# Reworking a Minibinder Against a DUF982 Domain Protein, One Design at a Time

The target is a DUF982 domain-containing protein from Rhizobium.

Target sequence: MGSVINVGFSLIWETPVVIHKGDFCTRAIDGPREALRYLQRDFGRRSGQLYWSAVYSCMMALRYRSAPELARKYFIIACGSARIDVD

Starting binder sequence: DESKEFRKKIKKIEKILKSYDDPEDLLDAMLDIFEQLFNEINRSFYGDKEELDELKSAILKIFTDNILDD

Here is the predicted structure of the unmutated complex.
Amino acid sequence: MGSVINVGFSLIWETPVVIHKGDFCTRAIDGPREALRYLQRDFGRRSGQLYWSAVYSCMMALRYRSAPELARKYFIIACGSARIDVD
Amino acid sequence: DESKEFRKKIKKIEKILKSYDDPEDLLDAMLDIFEQLFNEINRSFYGDKEELDELKSAILKIFTDNILDD
């Protein structure tokens, strides 16, 4: 029997958030797990209330396996506040 | 020294987080730590906001490096 370690980690959004640079897609973020990776590793300025709200909401989605689309909304808001072009 | 105290906090948190075997328990611990750090910033310590953001970023890095990476 396999482990249940990834119960919240397989949580995905109905529509990925696509990050653009100019006309090119540079990244597709498909859920709160990948969003946390992006927020920690590739987000230029890791500060501010909107940034930490996105981090927290993504962690809450993974922890409770609930409200993944709310975490998606917060992630998009954080990207907008950092002038990161997303769909 | 404030810098030594900050690094001690990071190492203590890292040790605690690495002791968890169950990812749900790790997420619980991380959420609890984040709530405590946010409350301490707002209530008990007028520390440098950039230093506190660095602490939160370091904690998130431990999570992403040890649990989200495979």

Every structure and every binding outcome described here was computed by a model; nothing was measured at the bench.

## D53E and K61Q

The first design made two changes in the binder's helix 3, D53E and K61Q. The pair was likely a setback, by prediction. In the parent, binder D53 packed against target S47 and hydrogen-bonded to W52, while binder K61 lay along target Q40. The new complex was not modelled confidently enough to show what replaced those contacts, so the loss cannot be assigned to either change. The starting binder stayed the parent.

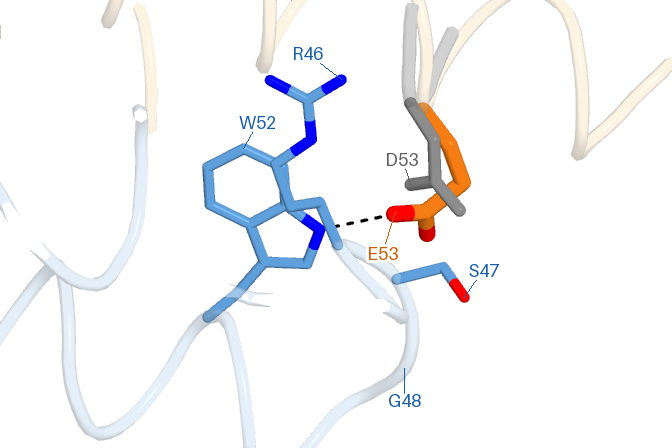
Binder D53E, with the old side chain in gray, the new one in orange and target residues R46, S47, G48 and W52 in blue. In every panel, a dashed line is a polar contact in that particular model; the text goes by what most predictions agree on, which may be fewer bonds.

## D69M and D70E

This design changed the binder's C-terminal end: D69M in helix 3 and D70E in the loop after it. With both introduced, the complex with the target was predicted to be no different. D69 had formed salt bridges with target R37 and R41, and uncharged M69 kept only faint contact with them. E70, however, gained a salt bridge with target R33, where D70 had made no steady contact. One charge pairing may have made up for the other. The parent was kept.

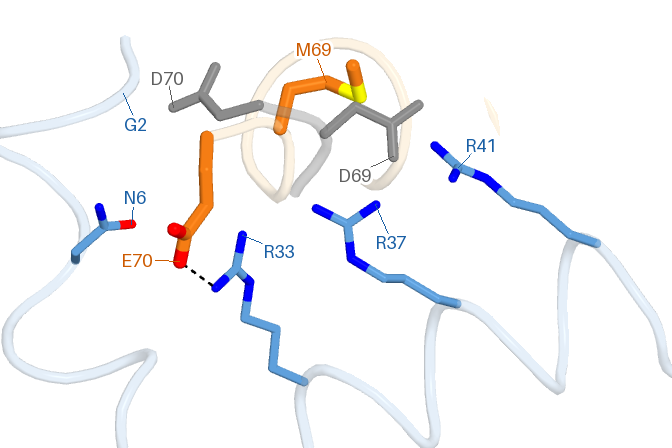
Binder D69M and D70E near target residues G2, N6, R33, R37 and R41.

## P23M and D28E

Both changes here were in binder helix 2: P23M and D28E. In silico, they should not alter affinity for the target. P23 had packed on target I5 and F9, but M23 only grazed F9. D28 had paired with target R63, and E28 found no steady partner despite keeping its negative charge. Nearby, binder F38 took over from F34 in packing on target W52, a swap that may have helped to balance the losses. The parent did not change.

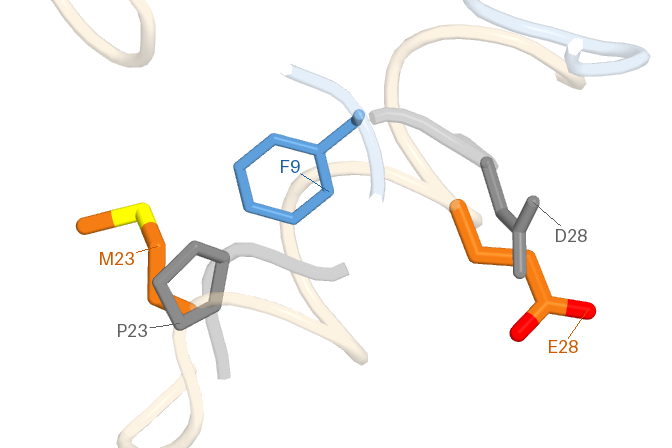
Binder P23M and D28E near target F9, with the old binder laid onto the new pose.

## S57F and D69Q

Next came S57F and D69Q, both in binder helix 3. Introduced into the parent, they produced no net change in predicted binding. S57 had made only light contact with target Q40, R46 and W52; the larger F57 packed on all three. Q69 gave up the salt bridges of D69 with target R37 and R41, but it packed on V4 and N6, and its backbone hydrogen-bonded to R33 and R37. Neighboring D70 picked up the pairing with R37 and R41, which may be why losing the charge at 69 cost so little. Neither change was carried forward.

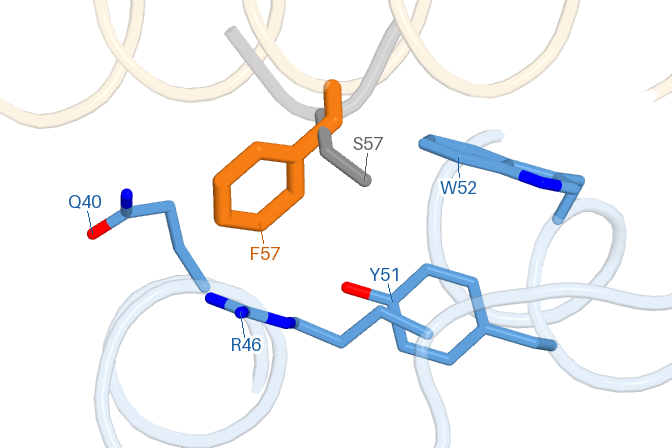
Binder S57F near target residues Q40, R46, Y51 and W52.

## D28E and T64S

This design combined D28E in binder helix 2 with T64S in helix 3. Here's the takeaway: binding was predicted to hold steady. E28 again lost the contact with target R63. S64 hydrogen-bonded to target Q40 but no longer packed on L36, having lost threonine's methyl group. The pose also shifted: binder D32 gained a salt bridge with R63, while E24 lost its own with R65 and L27 came away from L62 and R63. Gains and losses seem to have offset each other, and the parent remained.

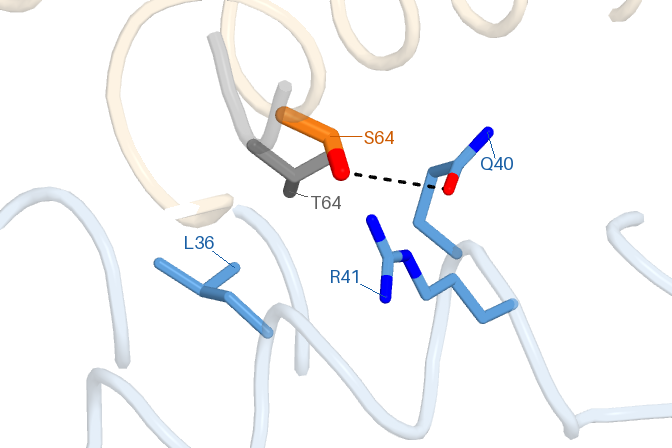
Binder T64S near target residues L36, Q40 and R41.

## F34I and D65P

F34I changed binder helix 2, and D65P changed helix 3. Together they were likely a severe setback, by prediction. F34 had packed its ring on target W52, and D65 had formed a salt bridge with target R41. No reliable pose emerged for the new complex, so its contacts cannot be read. Proline fits poorly inside a helix, which may have contributed, but the two changes were not tested apart. Both were dropped.

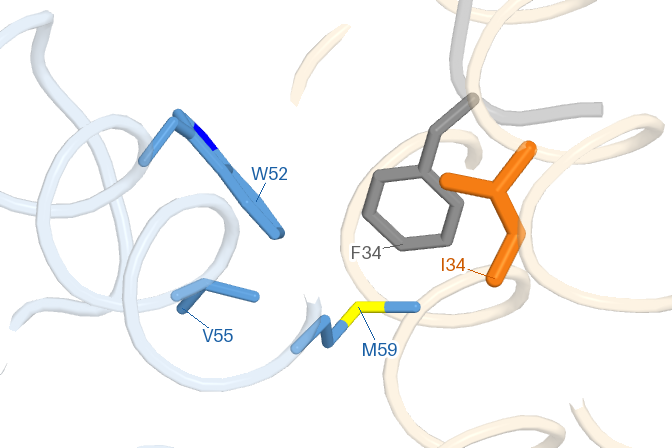
Binder F34I near target residues W52, V55 and M59, with the variant laid onto the earlier design's pose.

## D53H and S57N

Two helix 3 positions were changed again, this time as D53H and S57N. With these introduced, the complex with the target was predicted to be weaker. H53 lost the hydrogen bond that D53 had made to target W52 and barely met S47. N57 did better than S57, with its side chain hydrogen-bonding to the backbone of target R46 and packing on W52. That gain apparently did not cover the loss at 53. The parent stood.

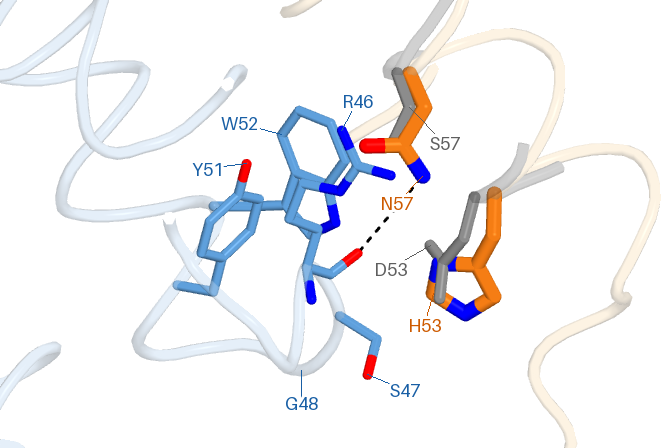
Binder D53H and S57N near target residues R46, S47, G48, Y51 and W52.

## I59L and L60F

I59L and L60F were neighboring changes in binder helix 3. In silico, the pair should raise affinity for the target. Position 59 made no steady target contact before or after. L60 had packed on target Q40 and V55, whereas F60 reached L36, L39, Q40, W52, V55 and M59. A larger, aromatic side chain plausibly suits this mostly hydrophobic patch, although I59L was not separated from it. Binder D32 and E35 also gained salt bridges with target R63, while L27 lost its contacts with L62 and R63. Both changes were carried forward in a new parent.

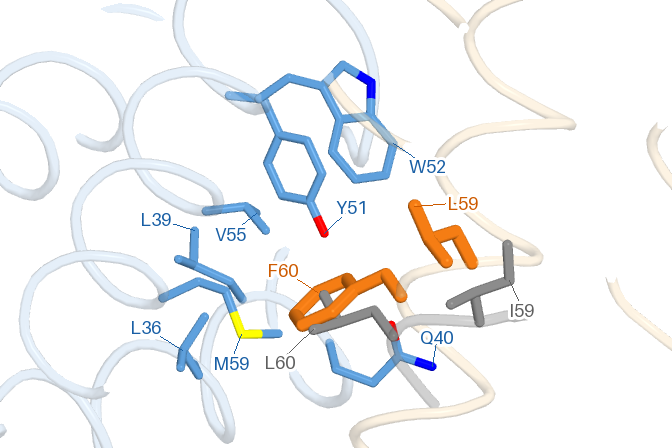
Binder I59L and L60F near target residues L36, L39, Q40, Y51, W52, V55 and M59.

## D53E and D70Q

D53E returned, now beside F60 and paired with D70Q in the C-terminal loop. Introduced into the parent, the two changes produced a predicted gain in binding. E53 kept the packing on target S47 and the hydrogen bond to W52, and its side chain added a hydrogen bond to the backbone of G48. The longer acid may simply reach further. Q70 lost the salt bridge D70 had made with target R33, evidently without spoiling the result. D53E had fared worse beside K61Q, so its value may depend on its surroundings. Both changes joined the parent.

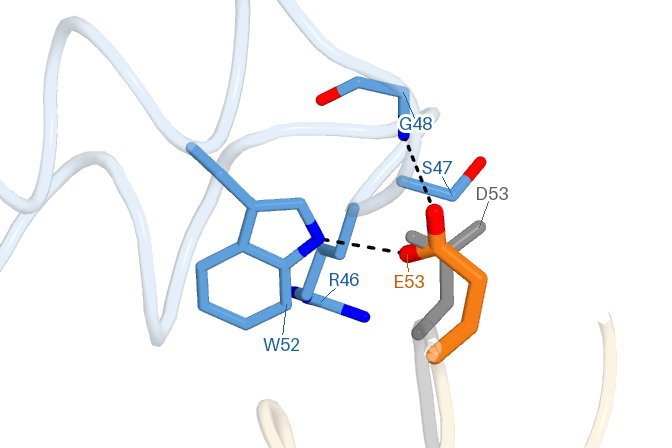
Binder D53E near target residues R46, S47, G48 and W52.

## D32I and K56H

This design placed D32I in binder helix 2 and K56H in helix 3. Here's the takeaway: binding was predicted to deteriorate sharply. D32 had formed a salt bridge with target R63, and I32, which has no charge to offer an arginine, made no steady contact. H56 still packed on target W52, as K56 had. The pose shifted as well, with binder E35 losing its packing on M60. The missing charge at 32 is a reasonable suspect, and the parent was retained.

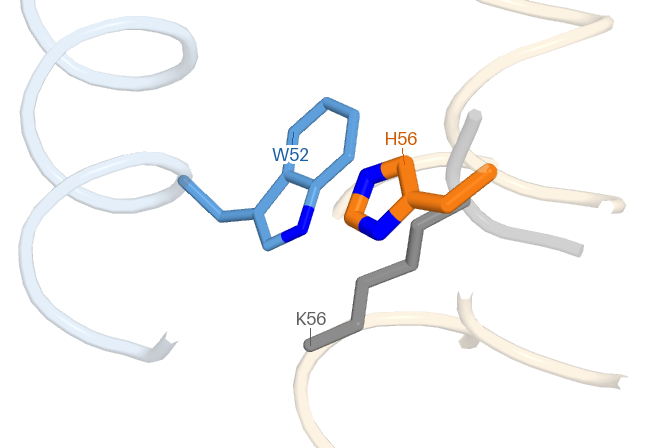
Binder K56H near target W52.

## N39H and I62T

N39H lay in binder helix 2 and I62T in helix 3. The pair was likely a major setback, by prediction. N39 had hydrogen-bonded to target Y56 and packed on it; H39 made no steady contact. Position 62 touched nothing on the target in either form. Binder E35 also lost its contacts with target Y64, while D28 gained a salt bridge with R63. Losing the polar contact with Y56 may have mattered, but I62T could have acted indirectly. Neither change was kept.

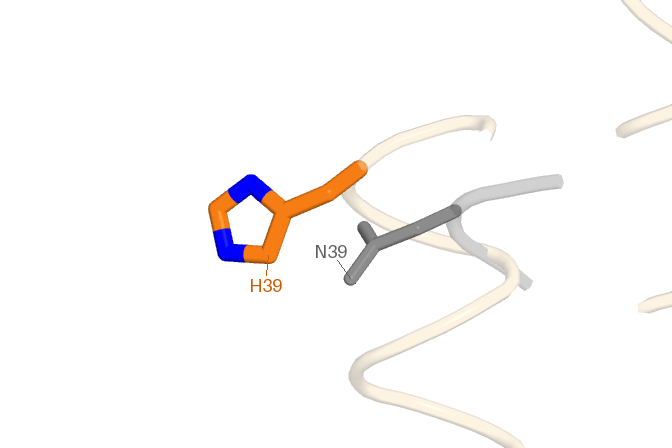
Binder N39H, with the old binder laid onto the new pose and no target residue close enough to be drawn.

## L27H and N39Y

Both changes were in binder helix 2: L27H and N39Y. With them introduced, the complex with the target was predicted to be much weaker. H27 still packed on target F9, as L27 had, but it put a more polar side chain against that hydrophobic ring. Y39 lost the hydrogen bond to target Y56 and scarcely touched it. Either change could have done the harm, and the parent was unchanged.

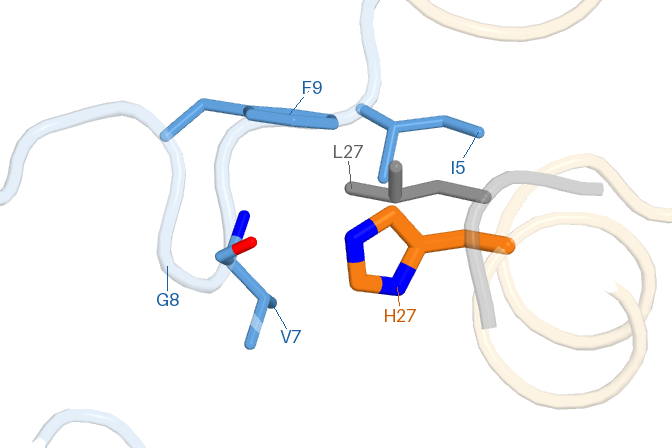
Binder L27H near target residues I5, V7, G8 and F9.

## E35Q and E53Q

Here two binder acids became amides: E35Q in helix 2 and E53Q in helix 3. In silico, the pair should lower affinity for the target considerably. Q35 lost the salt bridge with target R63 and the contacts with M60 and Y64, packing on Y56 instead. Q53 kept its hydrogen bond to W52 but lost the one to the G48 backbone. Glutamine is nearly the size of glutamate but uncharged, so the missing charge is a likely factor. The parent kept both acids.

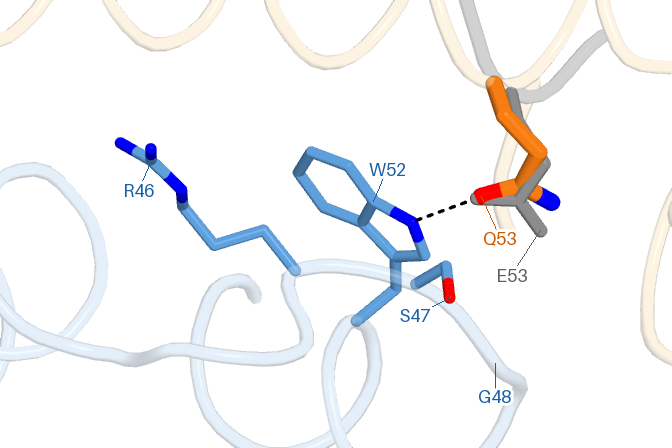
Binder E53Q near target residues R46, S47, G48 and W52.

## D32W and F38G

Binder helix 2 was changed twice, by D32W and F38G. Introduced into the parent, they produced a large predicted loss in binding. W32 dropped the salt bridge with target R63. F38 had packed on target W52 and Y56, and G38, with no side chain beyond hydrogen, could not. The pose shifted, moving binder L27 from F9 to M59, L62 and R63. Losing a charge and a ring together may explain the result, but not how much each mattered. The parent remained in place.

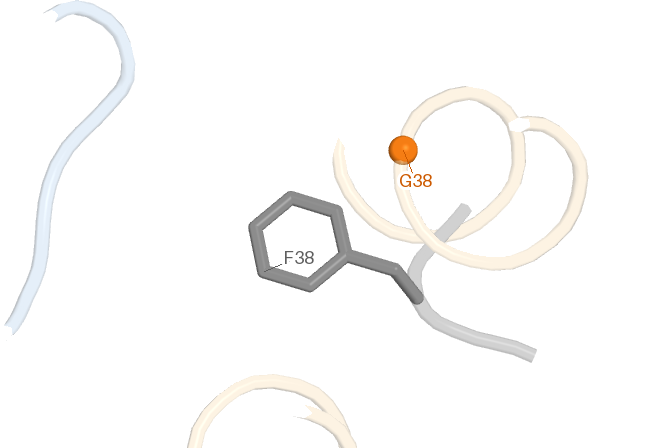
Binder F38G, with the old binder laid onto the new pose and no target residue close enough to be drawn.

## F60N and L68H

F60N and L68H replaced two hydrophobic residues of binder helix 3. Here's the takeaway: binding was predicted to deteriorate badly. F60 had covered target L36, L39, Q40, W52, V55 and M59, and L68 had packed on R33, L36 and R37. The new pose was too uncertain to show any contacts. Still, small, polar asparagine is a poor match for the hydrophobic patch F60 had filled. The parent kept F60 and L68.

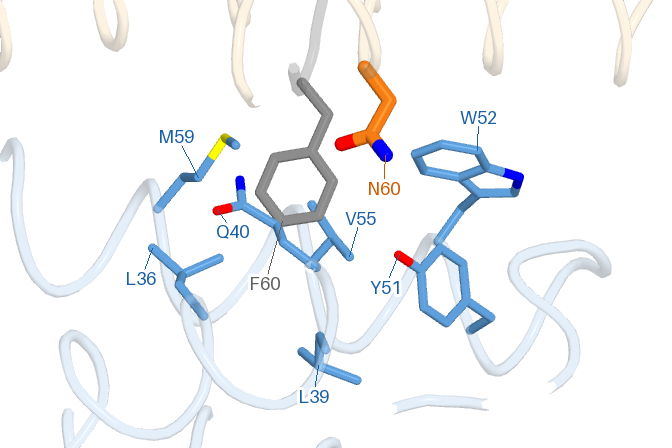
Binder F60N near target residues L36, L39, Q40, Y51, W52, V55 and M59.

## M30G and G47K

M30G fell in binder helix 2 and G47K in a loop. The pair was likely an improvement, by prediction. Neither position made steady target contact before or after. Elsewhere, binder T64 gained a hydrogen bond to target Q40, while N39 lost its packing on Y56. These small differences don't clearly explain the gain, and nothing separates the two changes. Both were carried into a new parent.

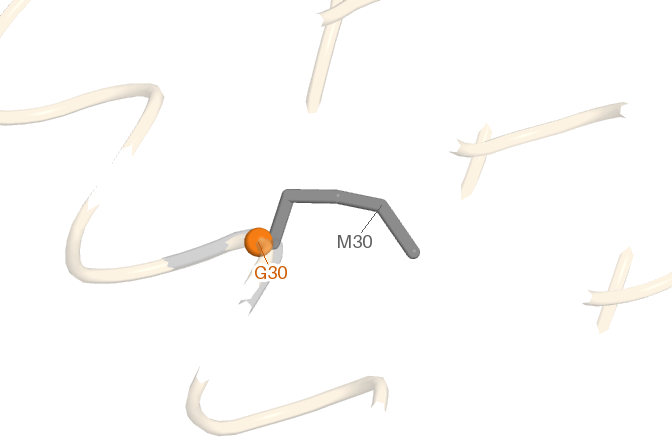
Binder M30G, with no target residue close enough to be drawn.

## E24D and F34Q

This design changed binder helix 2 with E24D and F34Q. With both introduced, the complex with the target was predicted to be weaker. E24 had only brushed target V7 and R65, and the shorter D24 only brushed I5. Q34 still packed on target M59, but without the aromatic ring of F34, which may have made that contact poorer. Binder T64 also lost its hydrogen bond to Q40. The parent was not replaced.

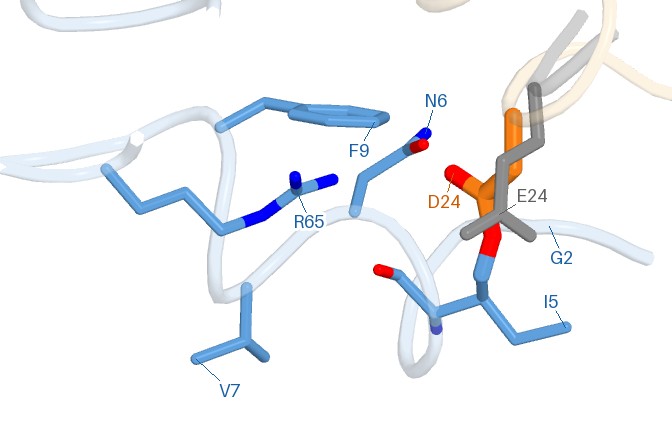
Binder E24D near target residues G2, I5, N6, V7, F9 and R65.

## The final design

The best design overall was therefore the parent carrying M30G, G47K, D53E, I59L, L60F and D70Q, predicted to bind far better than the starting binder.

Final binder sequence: DESKEFRKKIKKIEKILKSYDDPEDLLDAGLDIFEQLFNEINRSFYKDKEELEELKSALFKIFTDNILDQ

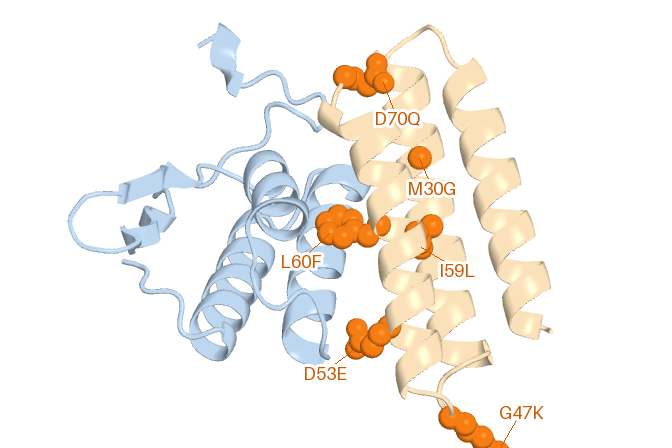
The whole final complex, with the target in pale blue, the binder in pale orange and the side chains that differ from the start as orange spheres.

## What this target wants from a binder

The predictions favor a large hydrophobic side chain at binder position 60, facing target L36, L39, W52, V55 and M59. Phenylalanine was in a design that improved; asparagine was in one that fell far behind. They also favor keeping L27 against F9, and the rings of F34 and F38 near M59, W52 and Y56, since every replacement tried there came in a weaker design.

Acids suit the arginine-rich parts of the target. D32 and E35 both pair with R63, and designs that removed either charge fared much worse. At 53, glutamate reaches S47, W52 and the G48 backbone; histidine and glutamine came in weaker designs, though glutamate itself did once, beside K61Q. N39 is best left alone for its hydrogen bond to Y56.

The end of helix 3 seems more forgiving: changes at 69 and 70 never accompanied a predicted loss. Proline at 65 is best avoided, with the caution that it was tried only alongside F34I. Most changes came in pairs, so these remain leanings rather than rules, and the benefit seen with M30G and G47K has no clear explanation in the contacts.